# Varying an antibody against a Mobiluncus VapC toxin

The target is a VapC family toxin from a type II toxin-antitoxin system of Mobiluncus.

Target sequence: MIVDTSVLIAIMAREPGYREYLEKILRSDDTKISAGTAVEFELVARKYGNPPQVLHALGIEITPVDQTHLHWARYAIKNFARGSGSPAELNFGDCFSYAASRALNEPLLFKGTDFSATDVIAA

Starting antibody Fv, with heavy and light chains each numbered sequentially: VH: QVQLVQSGAEVKKPGASVKVSCKGSGYIFTKHPIHWVRQAPGQRLEWIGEIDAEDGEAKYNQKFKGRVTLTVDISASTAYMELSSLRSEDTAVYYCARKLNRRSPANPLGIWGQGTLVTVSS VL: DVVMTQSPLSLPVTPGEPASISCRSSQSLVDKYDVQVLNWYLQKPGQSPQLLIYGAFWLASGVPDRFSGSGSGTDFTLKISRVEAEDVGVYYCMQVLQTPRTFGQGTKVEIK

A model of the two together, with the target as the first chain:
């Protein structure tokens, strides 16, 4: 299962519904985050506490941004990013989470409808 | 559903042995160690040990080392705890348990069997 | 072995009132990444233990928000902001930093 920044922010901020995300992560044998997504999470979440400690505490594996990941990030840029004409309107950070989900063929855990207009399988 | 289902209650005499089973279902059995915990009447929970379900390697609480043997049968998705040389103070409910996942350092024993009452009486 | 000491051991409460349970360890429960490897369980009468709080702070699924956990190092606290009848049972802290895993003595919460 791949995790998006939106979920980790919801957990740290204790947003409504955060406990369902937390249970899904803890019950998953293999929770992963793109290295690109991890950079975004650590940058935006430091005001809520200690982002690297949260990744460790939840047992989340960091996956590399390699050529396969880049292939799927390019696919996201063409088909789902802002300016593509898609209602998904993925931003820079979203492309890393999308790409990890497609590159590893694993469902993506995300908040609300952030990826609902894409072809990822929701976790 | 992830479940741990234990064998039924047992009554034993002092000096005997007991073997409690714990069947796991709804997950890949070899990915998760099985932990054993007991609770004597009116006493705290007490960790007995854990067994790696893949290679059969066990870690024991030193208090029980020499009297307890943990084993697994991978083909049956079942873990076993055998306690020998039973004494009256071994009367307790014996639980098997599993962590929620395998990676988190604080990862709790979140999945528990129903418990097996072992009574040791003359 | 890491010794876990709970206080109080018996906690009679009036419904709607707050409750607080202390757990102290004989050594620090902080791992090398600053994770507090301390969990809380509730054992209701006749039931298996159920997870309430893990990592000292995180509520398990289905646990009401009236429960909270705090603390670090050797001193940890579980709080119930407003005790309800369904909260009766024995509360245990458990350390998972070292083998053997060890539990506190338990705190029996009951309605008076």

Every structure and outcome here is a computed prediction, and none is a lab measurement.

## The light-chain loops

Light D34, in CDR-L1, hydrogen-bonds through its backbone to target Q53. Does light D34G make the modelled binder stick better? No, predicted binding stays roughly where it was, so the starting design remains the baseline, the best design so far. Glycine keeps the bond, which needs no side chain, and the backbone of light Y33 also bonds to target Q53.

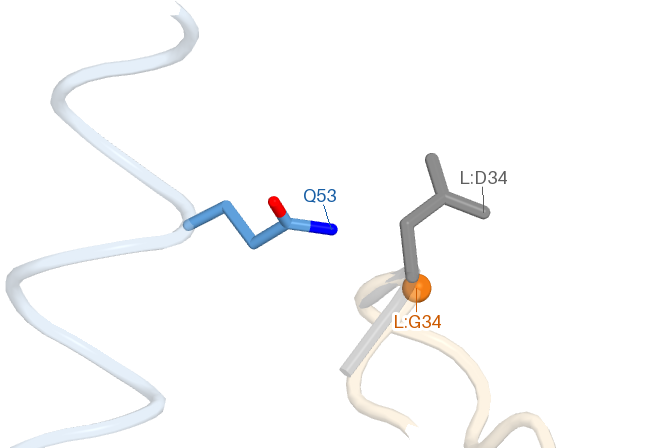
Light D34G beside target Q53, with the old side chain in gray, the new in orange and the target in blue. Here and below, any dashes link polar atoms that lie close in one sampled model; the discussion ignores those that don't recur across predictions.

Light F57, in CDR-L2, only grazes target R14. How should light F57P rank against the baseline? The prediction puts them level. Proline grazes the same arginine, suggesting that the aromatic ring adds little. Swaps that merely tie are not carried forward.

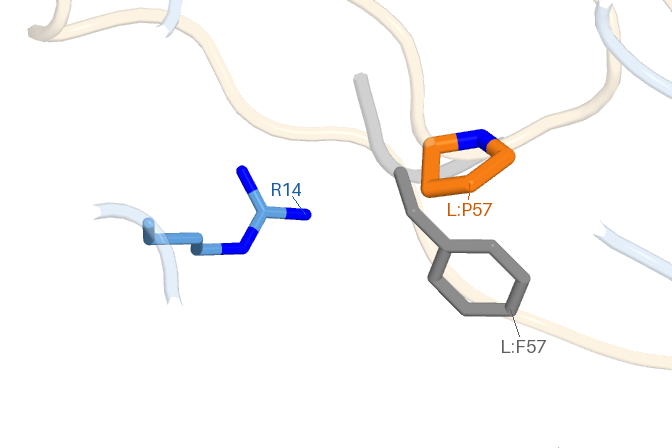
Light F57P beside target R14.

## CDR-H3 and the light framework

Heavy N101 rests against target L26 and hydrogen-bonds to its backbone through both main chain and side chain. Is heavy N101Q predicted to enhance affinity, reduce it or be neutral? It comes out neutral. The longer glutamine gives up those contacts and bonds to the backbone of target L58. Meanwhile, heavy R103 settles against target E61, and light Y54 bonds to the backbone of target A57. The gains plausibly offset the losses.

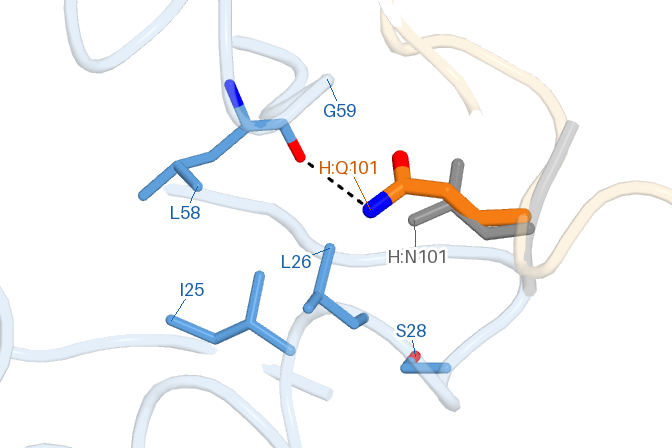
Heavy N101Q among target I25, L26, S28, L58 and G59.

Heavy P105 sits against H56 and A57 on a target helix. What does heavy P105I do to target engagement? Engagement is predicted to be far weaker, and proline stays. The variant cannot be placed on the target with confidence, so its contacts are unknown. Proline's ring may hold CDR-H3 in shape, or the branched isoleucine may be too bulky here.

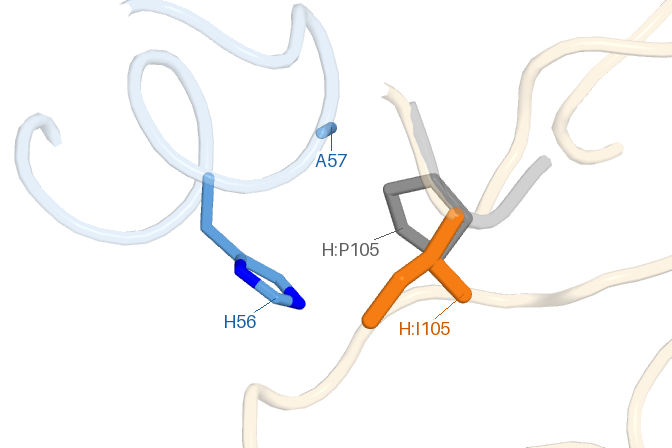
Heavy P105I with target H56 and A57.

Light Y54, a framework residue, leans on L22 and L26 of another target helix. Does light Y54W bring stronger predicted binding than the baseline? Yes, it does, and this variant becomes the baseline. Tryptophan keeps both leucines and also reaches target L58, so its larger ring probably covers this hydrophobic patch more fully. Elsewhere, heavy K31 meets target D29, and heavy N101 gains a hydrogen bond to the backbone of target I25.

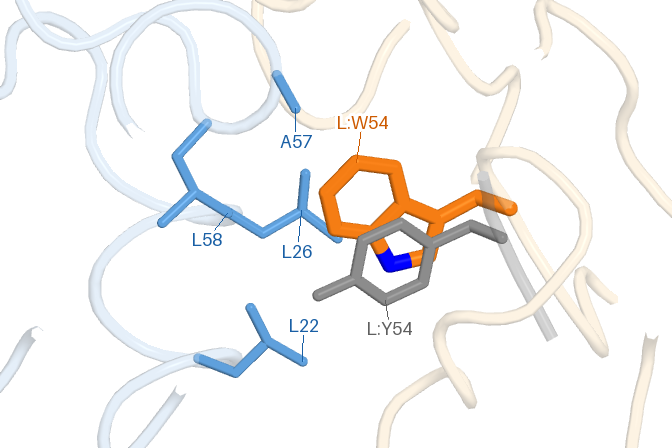
Light Y54W with target L22, L26, A57 and L58.

Heavy R102 forms a salt bridge with target D30 and a hydrogen bond to the backbone of target D29. Does heavy R102K outperform the baseline? No, they are predicted to bind alike, and arginine stays. Lysine loses both interactions and only brushes target D29. Such polar contacts may be worth little when water competes for them.

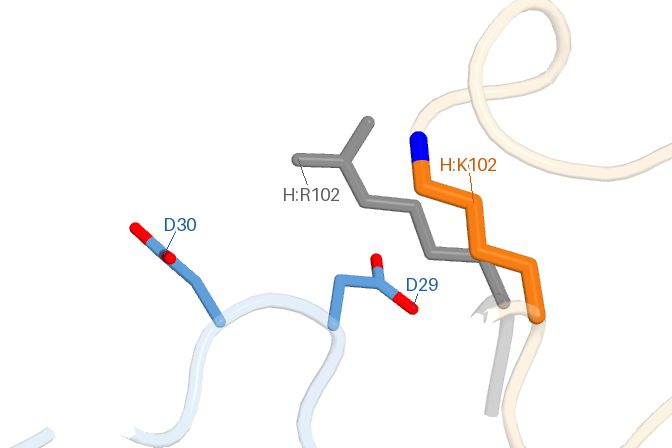
Heavy R102K beside target D29 and D30.

## Where the light chain meets the target helices

Light D34 still has its backbone hydrogen bond to target Q53. Does light D34T give the modelled binder a better grip? No, predicted binding gets worse, and the swap is dropped. Threonine keeps the backbone bond and even adds a side-chain bond to target Q53, so the contacts don't explain the loss. Since aspartate and glycine both work, the loop may need a backbone shape that suits a beta-branched residue poorly.

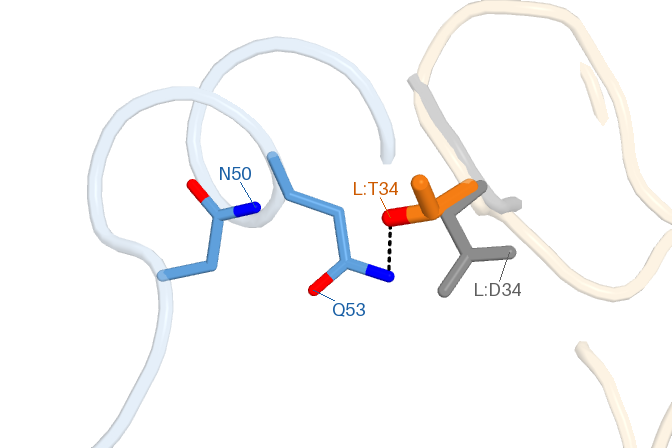
Light D34T with target N50 and Q53.

Light W58, in CDR-L2, lies against target I11 and L22. Where does light W58F rank in predicted binding? It falls below the baseline and is set aside. Phenylalanine holds on to target L22 but no longer reaches I11. A smaller ring with no polar group may fill this site less well.

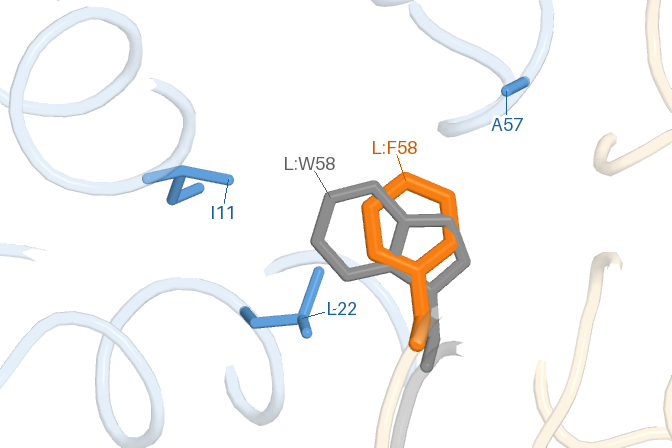
Light W58F with target I11, L22 and A57.

Light W54 spans target L22, L26 and L58. Should light W54I be expected to raise affinity, lower it or leave it alone? It lowers predicted affinity, so tryptophan stays. Isoleucine makes only glancing contact with target L26, and heavy N101 loses its bond to the backbone of target I25. With tyrosine also behind tryptophan, this position appears to reward a broad aromatic surface.

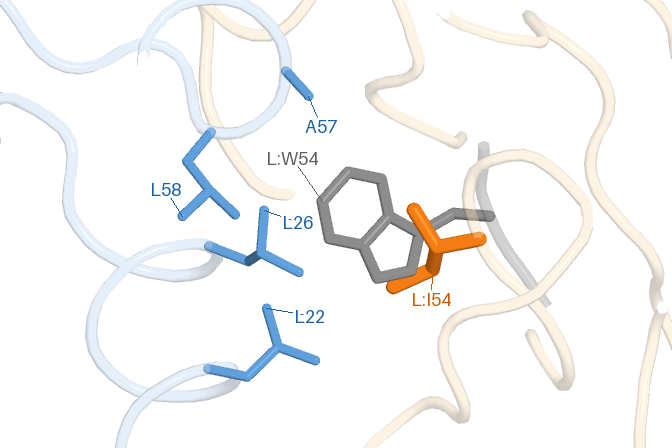
Light W54I with target L22, L26, A57 and L58.

## The base of CDR-H3, and CDR-L2

Heavy K99, at the start of CDR-H3, has no lasting contact with the target. What follows from heavy K99L? Engagement is predicted to be stronger, and the swap joins light Y54W in the baseline. Leucine makes no lasting contact either, so the contacts offer no explanation. One possibility is that a nonpolar side chain supports the base of the loop better than a charged one.

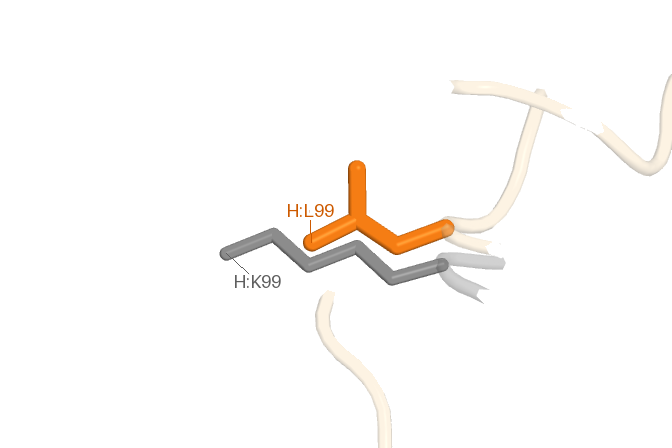
Heavy K99L, with no target residue close enough to be drawn.

Light W58 still touches target I11 and L22. Does light W58Y strengthen computed binding? No, it matches the baseline, which keeps tryptophan. Like phenylalanine, tyrosine retains target L22 and loses I11, so that loss alone cannot explain phenylalanine's poorer result. The polar group that tyrosine and tryptophan each carry may matter, though the baseline has also changed between these trials.

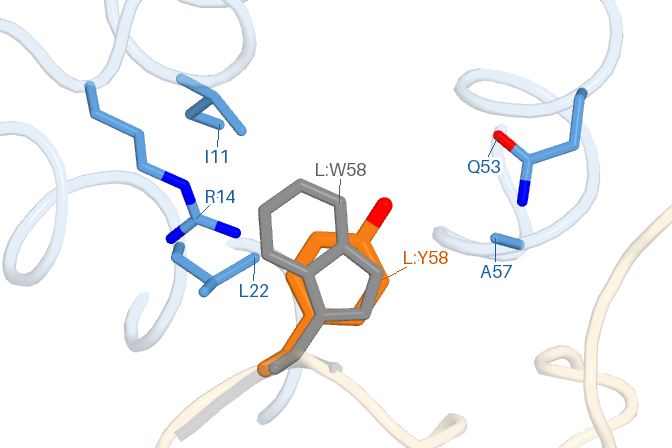
Light W58Y among target I11, R14, L22, Q53 and A57.

Light A60 uses its backbone to hydrogen-bond with target R19. Does light A60V do better than the baseline? No, they perform alike in the prediction, and alanine stays. Valine preserves the bond while its neighbours adjust: light W58 trades target I11 for A57 and L58, and light S61 bonds to target E23 through its backbone instead of its side chain. The loop seems able to absorb the extra bulk.

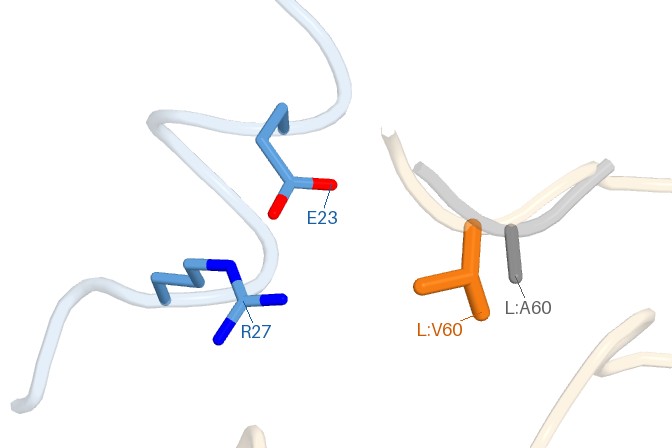
Light A60V with target E23 and R27.

## The heavy-chain loops

Heavy K31, in CDR-H1, makes only faint contact with target D29 in this baseline. Does heavy K31Q help the modelled binder hold on? No, predicted binding is about the same, and lysine stays. Glutamine has no persistent target contact, while heavy R102 gains a backbone hydrogen bond to target D29. The lysine's charge seems to contribute little at this point.

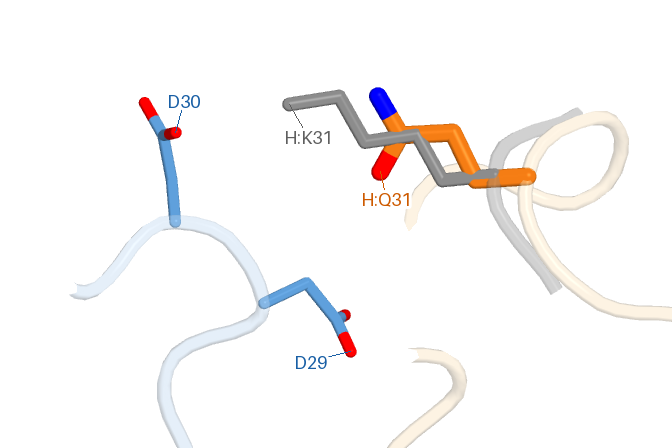
Heavy K31Q beside target D29 and D30.

Heavy P108, in CDR-H3, has no consistent contact with the target. How does heavy P108M rank in predicted binding? It ranks above the baseline and is carried forward. Methionine reaches target L26, and its long, flexible side chain probably helps bury that leucine. Heavy K31 and R102 also gain salt bridges to target D30, while light W58 loses touch with target L22, so the benefit may not be purely local.

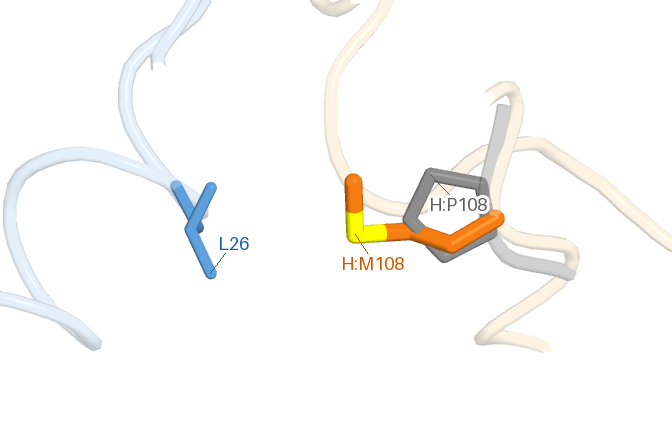
Heavy P108M beside target L26.

Heavy R103 forms salt bridges with target D30 and E61, bonds to the backbone of target D29 and rests on target G59. Is heavy R103K expected to be affinity-enhancing, affinity-reducing or neutral? The prediction is neutral, and arginine stays. Lysine keeps all those contacts and also presses against target D29. Nearby, heavy R102 replaces heavy K31 against target D29 and loses its salt bridge to target D30. Either long, positively charged side chain appears to serve.

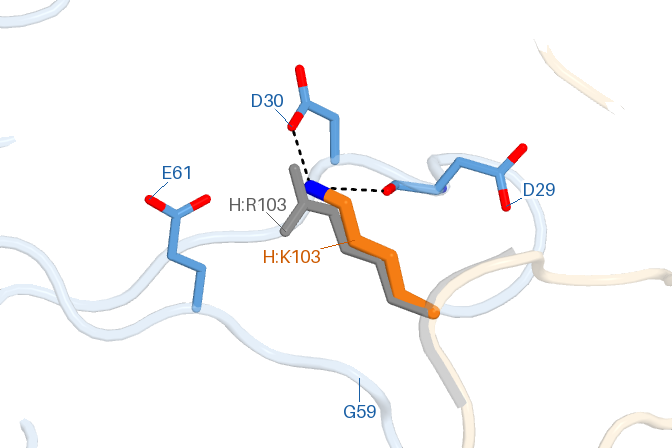
Heavy R103K with target D29, D30, G59 and E61.

## The whole interface

The best design combines light Y54W with heavy K99L/P108M. It ranks far above the start in predicted binding, and its interface is modelled with confidence.

Final sequence: VH: QVQLVQSGAEVKKPGASVKVSCKGSGYIFTKHPIHWVRQAPGQRLEWIGEIDAEDGEAKYNQKFKGRVTLTVDISASTAYMELSSLRSEDTAVYYCARLLNRRSPANMLGIWGQGTLVTVSS VL: DVVMTQSPLSLPVTPGEPASISCRSSQSLVDKYDVQVLNWYLQKPGQSPQLLIWGAFWLASGVPDRFSGSGSGTDFTLKISRVEAEDVGVYYCMQVLQTPRTFGQGTKVEIK

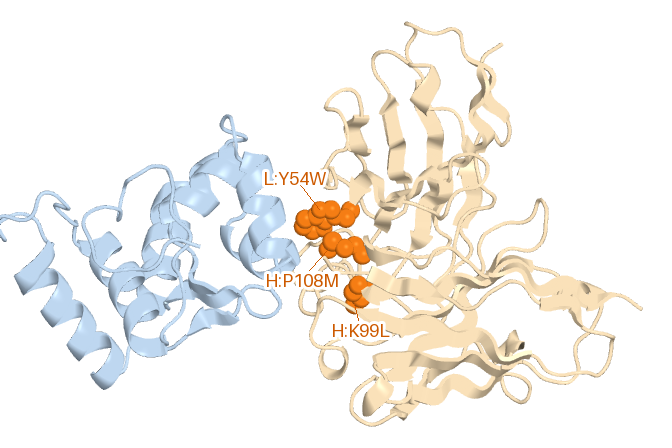
The final complex, with the target in pale blue, the binder in pale orange and the side chains of light Y54W and heavy K99L/P108M as orange spheres.

The predictions favor generous hydrophobic cover for the target's helical surface around L26, A57 and L58. Tryptophan is the best residue tried at light 54, and methionine at heavy 108 joins heavy L100 and N101 around target L26. Light 58 does well with tryptophan or tyrosine, and heavy 99 favors leucine over lysine despite having no stable target contact.

Around that core, the favored design meets target D29, D30 and E61 with basic and hydrogen-bonding heavy-chain residues, while light S61 and D65 pair with target E23 and R19, respectively. The heavy side of this polar rim looks forgiving: lysine serves at heavy 102 or 103, and glutamine at heavy 31 or 101, though none is an improvement.

Above all, the predictions favor keeping proline at heavy 105, against target H56 and A57, where isoleucine carries a large penalty. They also argue against isoleucine at light 54, phenylalanine at light 58 and, despite its extra hydrogen bond, threonine at light 34.